Researcher: The target is a DNA methyltransferase from an Armatimonadota bacterium, possibly just one domain of it: MQGTLLMYRILSTVISPLAAYWRAVEQALQTGDATEHTHRPALVQLIQHLQPDARVIHEPKRIACGAPDIAVQRTLGGVPFTVGYIETKDVDVSLDEAERSEQLMRYRTALPNLILTNYREFRWYVEGELRRKATLTPLLMRVQHSTSNWE

The starting nanobody, numbered sequentially along its chain, is: QVQLQESGGGLVAAGGSLRLSCAASGNISGIKFMGWYRQAPGKERELVASILSSGTTNYADSVKGRFTISRDNAKNTVYLAMASLKPEDTAVYYCAAGRNVVGGILVTFDDDDIYWGQGTQVTVSS

This is the structural model for those sequences.
Amino acid sequence: MQGTLLMYRILSTVISPLAAYWRAVEQALQTGDATEHTHRPALVQLIQHLQPDARVIHEPKRIACGAPDIAVQRTLGGVPFTVGYIETKDVDVSLDEAERSEQLMRYRTALPNLILTNYREFRWYVEGELRRKATLTPLLMRVQHSTSNWE
Amino acid sequence: QVQLQESGGGLVAAGGSLRLSCAASGNISGIKFMGWYRQAPGKERELVASILSSGTTNYADSVKGRFTISRDNAKNTVYLAMASLKPEDTAVYYCAAGRNVVGGILVTFDDDDIYWGQGTQVTVSS
Repeated sequence: MQGTLLMYRILSTVISPLAAYWRAVEQALQTGDATEHTHRPALVQLIQHLQPDARVIHEPKRIACGAPDIAVQRTLGGVPFTVGYIETKDVDVSLDEAERSEQLMRYRTALPNLILTNYREFRWYVEGELRRKATLTPLLMRVQHSTSNWE
Repeated sequence: QVQLQESGGGLVAAGGSLRLSCAASGNISGIKFMGWYRQAPGKERELVASILSSGTTNYADSVKGRFTISRDNAKNTVYLAMASLKPEDTAVYYCAAGRNVVGGILVTFDDDDIYWGQGTQVTVSS
């Protein structure tokens, strides 16, 4: 039910936090100046909507394996704990290549709960193994500039 | 499981026409999206045309006005009528189907929510 709860919320037809999220990403891409940092507020808002009790920490303190871009925390009995980490990449970066990088190999080895994303695709690793992925495909709304295409 | 079978590809002279068919079978209830993608040699696969269960259609700018997507619900078949074909339309054409459409976005988990056909070659000679 846990993975399917997110699926259920995605299928909501009234106001979809996923549609609002993607609209924000798409609008920022149309400026031609977006970087991987540009889209983080939209991602944070998506996480907050889906899990209101989560705390999203941007650029958390360095840990032994490095400094992942985002930490997600929850509170149990007033005590905060890190649920997992999110590493973000630019929208045009291949996650196949990114997951094989030295950085991601360190993160996958060290972190029990990791999401790698380029804001279109999300890969969830549990104890280093790919557990699940989700992909957002806009229906014929992928063109950013006349000279560029991305997946 | 959903099976998609394409047909209708072939060799055609520039300016000519072809009609692709995609027959869907299996557990097809709940399919909300059907569409045609194409992949030219050395290029990434791109969405060409789509039709939603509502009947709404969308087209890539490169084919708008020349291609028409349609659906025969009784046969669970989607068609792509291609007219005024150009050499740059040469590609393998793939039928695709999906269940999870939210706000104009197709959502897939572990690629389980999108189904692909085997592909049919379309070659447009100059």

Modeller: All structures are predictions, and every binding outcome is computed from their interfaces rather than measured.

Researcher: What happens with Thr56 to Arg and Tyr59 to Trp, in the nanobody's CDR2?

Modeller: This variant is predicted to bind more tightly and becomes the current lead. Neither old residue holds a steady contact, nor does Arg56, but the pose shifts and Trp59 meets target Val143. Its larger ring may help, though the swaps aren't separated.

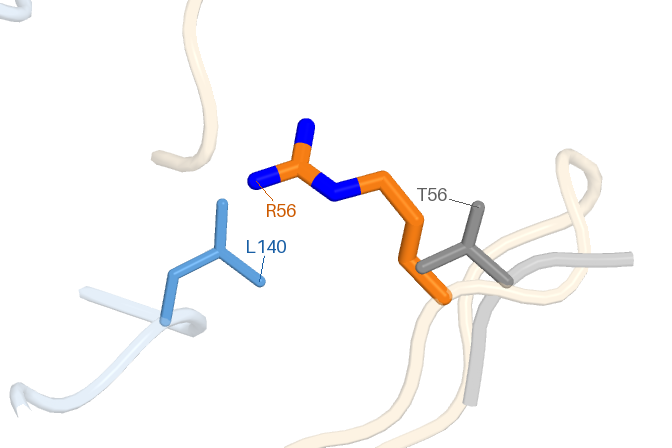
Thr56 to Arg near target Leu140, with the old side chain gray, the new one orange and target residues blue. Here and below, any dashes link polar atoms that lie close in one sampled model; the description keeps to bonds found in a majority of the models.

Researcher: And Ile105 to Asp with Val107 to Ser, in CDR3?

Modeller: That is predicted to be severely damaging. Ile105 lies against target Leu18, Trp22, Leu136 and Pro138, and Val107 against Leu136. The variant has no reliable pose, probably because polar groups suit this hydrophobic patch poorly.

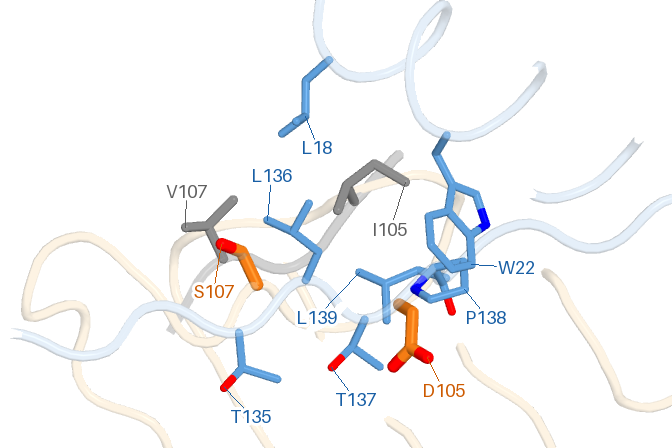
Ile105 to Asp and Val107 to Ser, overlaid on the earlier pose near target Leu18, Trp22 and Leu136.

Researcher: What about Leu106 to Phe and Asp111 to Glu?

Modeller: The pair is expected to reduce affinity sharply, leaving no trustworthy pose. In the current lead, Leu106 pairs its backbone with target Thr137 and touches Leu139, while Asp111 forms a salt bridge with target Lys133. Both swaps preserve general chemistry, so size may be the problem.

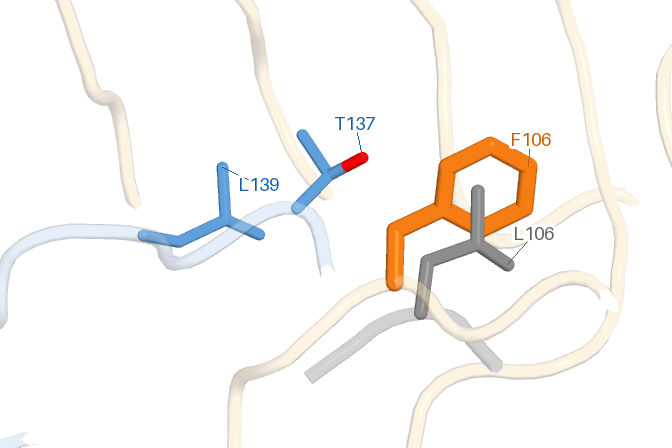
Leu106 to Phe beside target Thr137 and Leu139.

Researcher: Back in CDR2, what does Asn58 to Gly do?

Modeller: It gives a better predicted binder, now the current lead. Asn58 rests on target Leu140 and Met141, which glycine only grazes. However, binder Ser50 now reaches target Leu139, and Trp59 gains a backbone hydrogen bond with target Leu140 and contact with Arg142. Removing the side chain seems to let its neighbours settle closer.

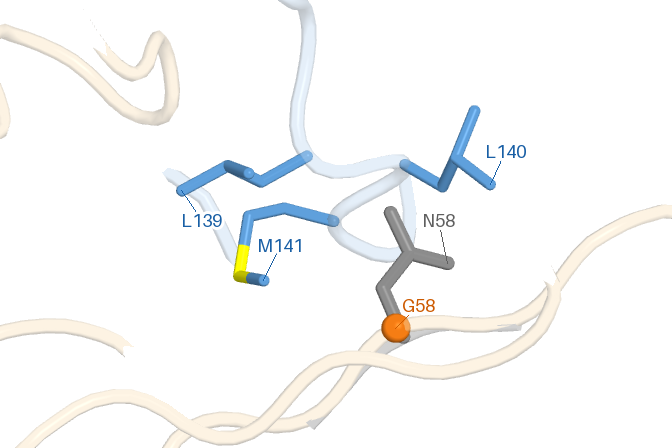
Asn58 to Gly near target Leu139, Leu140 and Met141, with the old binder overlaid on the new pose.

Researcher: How does Thr108 to Asn fare in CDR3?

Modeller: It is predicted to be tolerated, without displacing the current lead. Both residues bond to target Thr135 backbone to backbone, which plausibly leaves some freedom for the side chain.

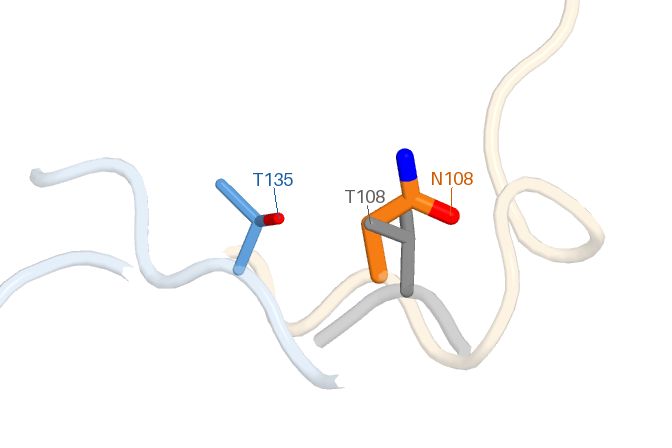
Thr108 to Asn beside target Thr135.

Researcher: And Gly104 to Asp with Phe109 to Tyr?

Modeller: Predicted affinity is about the same, so neither is kept. Position 104 retains its backbone bond to target Leu139. Tyr109 keeps phenylalanine's contacts with target Leu11 and Ala134, adds Ser12 and Arg132, and hydrogen-bonds to Leu11's backbone, without evident gain.

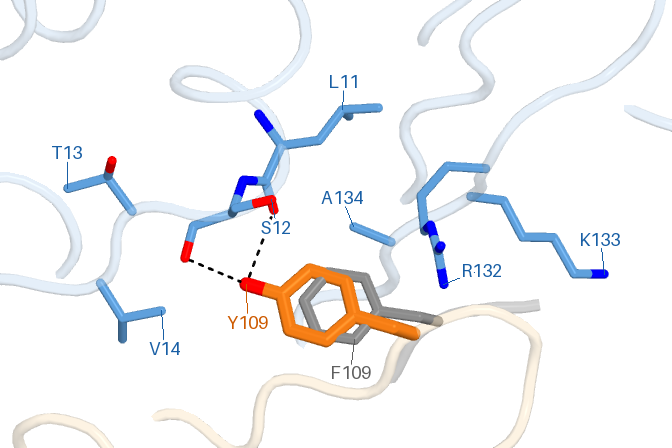
Phe109 to Tyr among target Leu11, Ser12, Arg132 and Ala134.

Researcher: What comes of Ser50 to Asn and Arg56 to His in CDR2?

Modeller: They are predicted to be neutral, and the current lead stays. Position 50 moves its hydrogen bond and packing from target Leu139 to Leu140, while His56 keeps target Met141 and adds Gln144. New backbone bonds to target Val143 and His145 may offset the one Trp59 loses with Leu140.

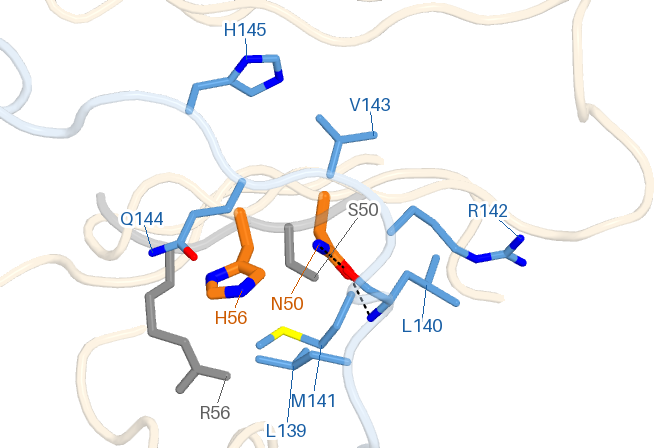
Ser50 to Asn and Arg56 to His along target Leu139 to His145.

Researcher: Consider Val101 to Ile with Ile105 to Pro, in CDR3.

Modeller: This variant is predicted to bind far more weakly. Ile101 only brushes target Ile15 and Leu139, whereas valine sits against Leu139. Pro105 keeps target Trp22 and Leu136 but loses Leu18, and Gly104's backbone bond to target Leu139 disappears. Proline's rigid ring may distort the loop, though either swap could contribute.

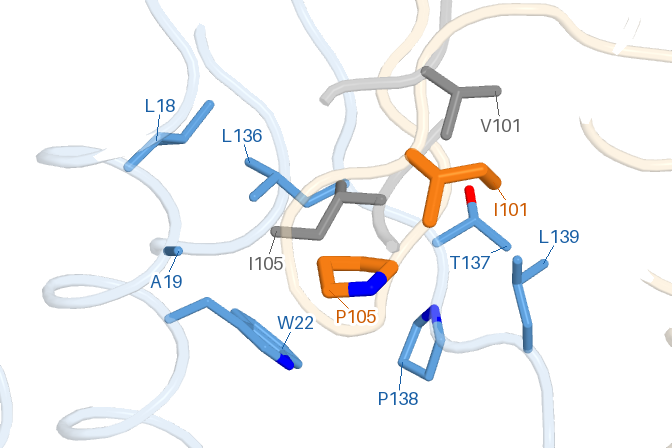
Val101 to Ile and Ile105 to Pro near target Leu18, Trp22, Leu136 and Leu139.

Researcher: What about Arg56 to Ser with Trp59 to Tyr?

Modeller: They are predicted to be tolerated, but aren't adopted. Ser56 scarcely reaches target Met141, Tyr59 loses tryptophan's bonds to target Leu140 and Arg142, and binder Asp61 loses its salt bridge to Arg142. The contacts don't explain why this costs so little.

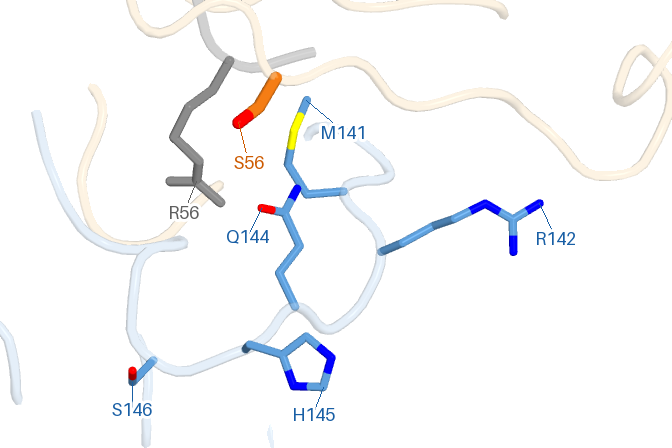
Arg56 to Ser near target Met141 and Arg142.

Researcher: And Gly104 to Met with Asp110 to Trp?

Modeller: That is a much poorer predicted binder, with no dependable pose. Gly104 bonds to the backbone of target Leu139, while Asp110 forms a salt bridge with target Arg132 and hydrogen-bonds to Lys133's backbone. Replacing that acid with a bulky, uncharged ring is a plausible cause, but methionine isn't cleared.

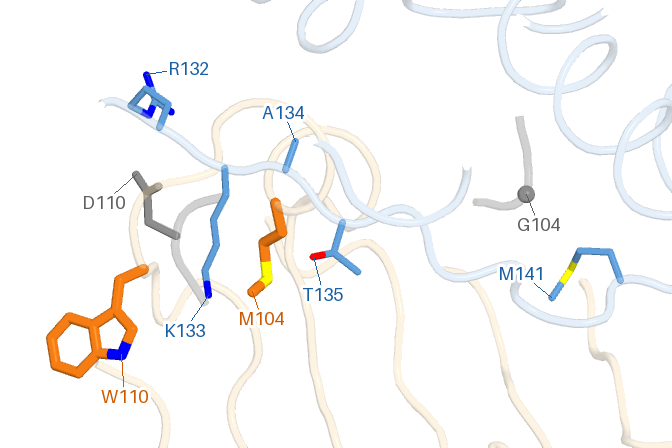
Gly104 to Met and Asp110 to Trp, overlaid on the earlier pose near target Arg132, Lys133 and Met141.

Researcher: Suppose Gly58 to Asn comes with Trp59 to Tyr.

Modeller: Expected affinity falls steeply. Asn58 presses against target Leu140, Tyr59 has no lasting contact, and binder Ser50, Arg56 and Asp61 lose their hold on target Leu139, Met141 and Arg142, respectively. Since Tyr59 is tolerated in an earlier variant with Gly58, asparagine is the likelier cause.

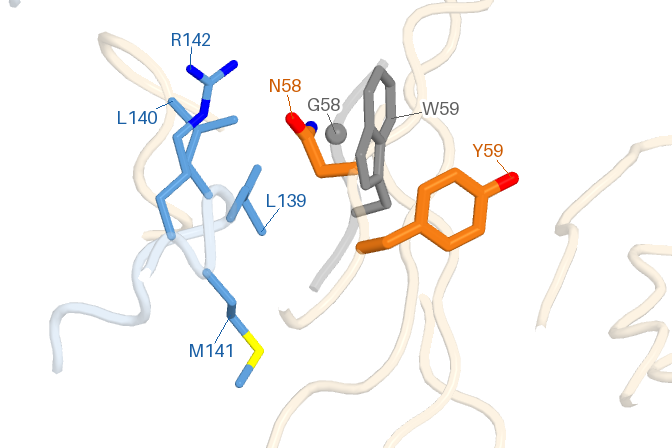
Gly58 to Asn and Trp59 to Tyr along target Leu139 to Arg142.

Researcher: And Gly58 to Asn with Asp113 to Glu, in CDR3?

Modeller: The combination is predicted to be very damaging. Neither acid at 113 steadily touches the target. Asn58 meets target Leu140 and Val143, the pose shifts, and binder Leu47, Ser50 and Leu52 lose packing along target Leu139 to Met141. Again, a side chain at 58 appears to obstruct a close fit.

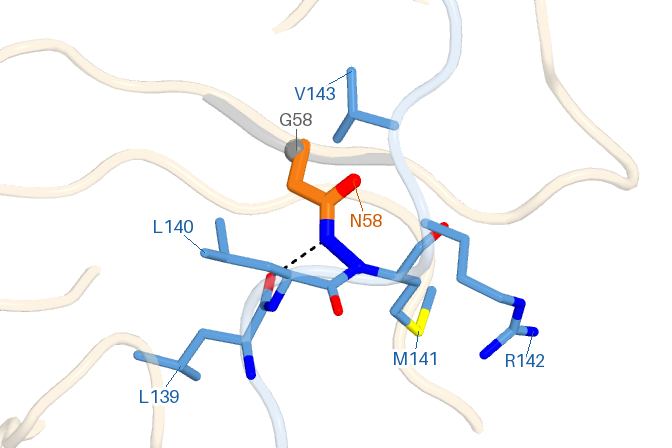
Gly58 to Asn near target Leu140 and Val143, with the old binder overlaid on the new pose.

Researcher: How about Val102 to Tyr with Gly104 to Asp?

Modeller: Predicted binding hardly changes, so the current lead stands. Tyr102 trades valine's contact with target Leu18 for a glancing one with Ile15. Asp104 keeps the backbone bond to target Leu139 and adds Leu140, while Trp59 reaches target Gln144, perhaps compensating.

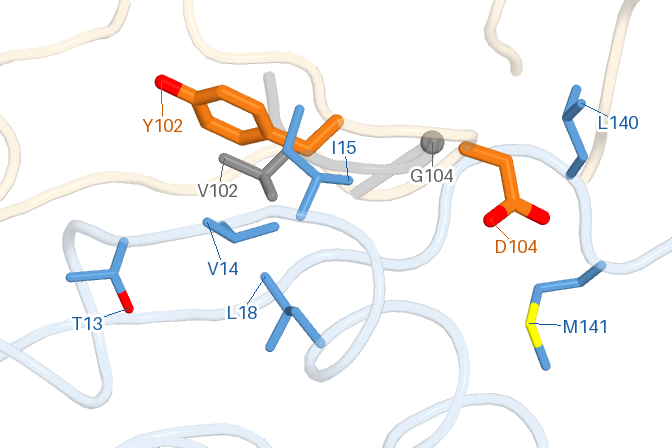
Val102 to Tyr and Gly104 to Asp near target Ile15, Leu18 and Leu140.

Researcher: What does Phe109 to Tyr do alone?

Modeller: It is expected to leave affinity unchanged and isn't kept. Tyrosine again adds a hydrogen bond to target Leu11's backbone and contact with Arg132. The ring shared with phenylalanine, lying against Leu11 and Ala134, seems sufficient.

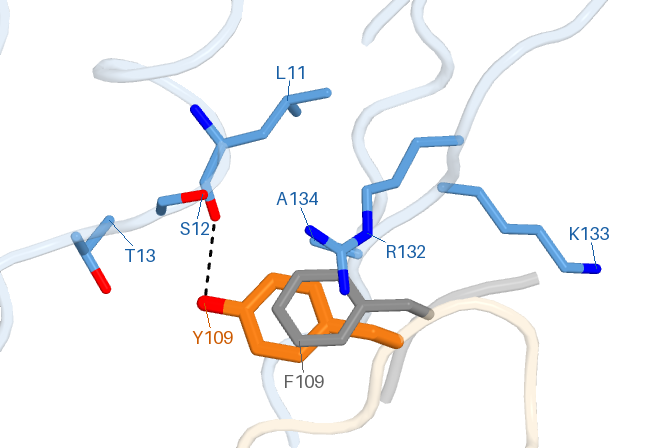
Phe109 to Tyr near target Leu11, Arg132 and Ala134.

Researcher: And Arg56 to Met with Trp59 to Leu?

Modeller: This is a comparable predicted binder, so the current lead remains. Met56 covers target Met141 as arginine does, suggesting the charge is dispensable. Leu59 merely skims target Leu140, and the bonds from 59 and Asp61's salt bridge are lost at little apparent cost.

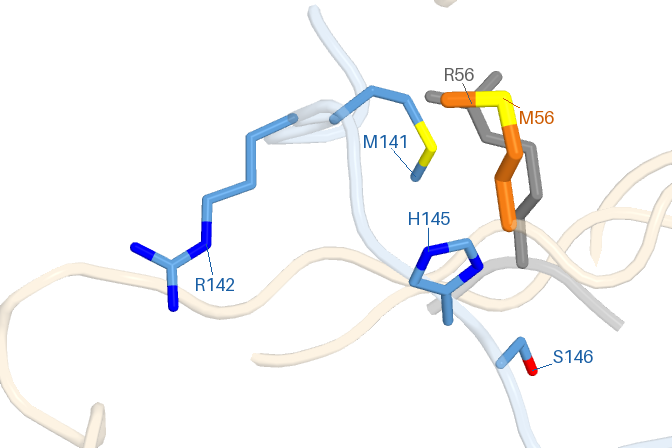
Arg56 to Met beside target Met141 and Arg142.

Researcher: What about Trp59 to Tyr by itself?

Modeller: It is predicted to be tolerated, though Trp59 stays. Tyrosine gives up the bonds to target Leu140 and Arg142, so these seem optional with Gly58 present. That further implicates Asn58 in the steep drop when the two swaps come together.

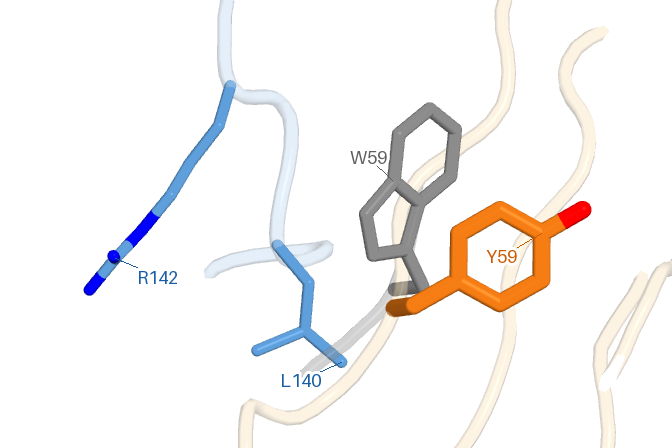
Trp59 to Tyr near target Leu140 and Arg142.

Researcher: And Gly104 to Asp with Ile105 to Leu?

Modeller: Together they are expected to enhance affinity, making this the current lead. Asp104 retains the backbone bond to target Leu139 and adds contact with Met141. Leu105 keeps target Leu18 and Trp22 but exchanges Leu136 for Pro138. Earlier variants carrying Asp104 are neutral, hinting that leucine's shape helps, although no variant isolates it.

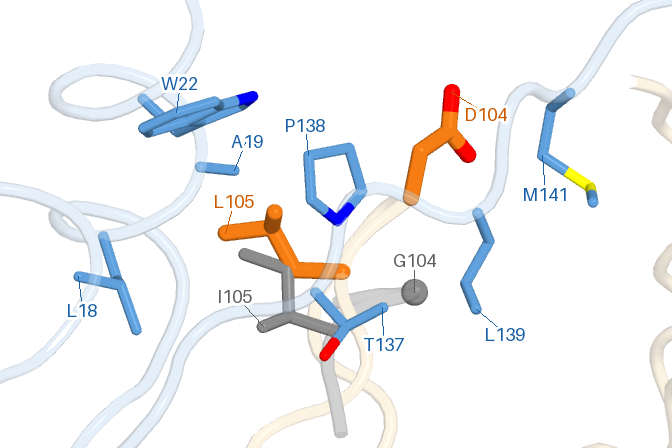
Gly104 to Asp and Ile105 to Leu near target Leu18, Trp22, Pro138 and Met141.

Researcher: What follows from Leu105 to Ile with Thr108 to Ile?

Modeller: This variant is predicted to bind more weakly. Ile105 keeps target Trp22 and regains Leu136 but loses Pro138 and Leu18, the latter now touched by binder Val102. Ile108 still bonds to target Thr135, yet Asp110 loses its salt bridge to target Arg132 and its hydrogen bonds to Lys133. Either swap might unsettle the loop.

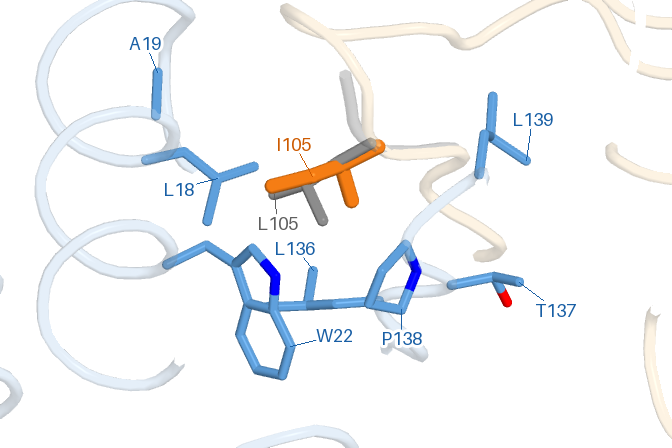
Leu105 to Ile among target Leu18, Trp22, Leu136 and Pro138.

Researcher: Which design is best overall?

Modeller: The one carrying Arg56, Gly58, Trp59, Asp104 and Leu105, a far better predicted binder than the start, with a confidently modelled interface: QVQLQESGGGLVAAGGSLRLSCAASGNISGIKFMGWYRQAPGKERELVASILSSGRTGWADSVKGRFTISRDNAKNTVYLAMASLKPEDTAVYYCAAGRNVVGDLLVTFDDDDIYWGQGTQVTVSS

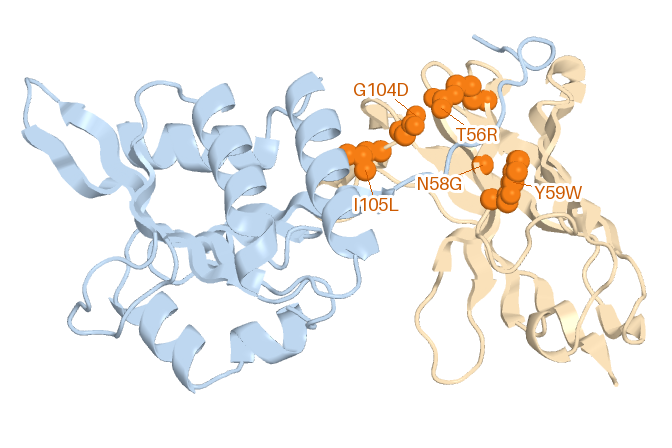
The final complex, with the target pale blue, the binder pale orange and side chains differing from the start as orange spheres.

Researcher: So what does this target want from a binder?

Modeller: The predictions favor a CDR3 whose backbone, at 104, 106, 108 and 110, pairs with the target from Leu139 back to Lys133. They favor an aliphatic residue at 105, best seen with leucine alongside Asp104, against target Leu18 and Trp22. Val101, Leu106 and Val107 cover target Leu139 and Leu136, either phenylalanine or tyrosine suits 109, and Asp110 and Asp111 complement target Arg132 and Lys133.

In CDR2 they favor glycine at 58, apparently letting the loop lie along the target from Leu139 onward, with binder Ile51 and Ser53 reaching target Trp150 in the final model. Positions 56 and 59 then accept varied side chains.

They disfavor asparagine at 58 and, with the caution that these swaps come in pairs, polar residues at 105 and 107, proline at 105, and larger replacements at 106, 110 and 111.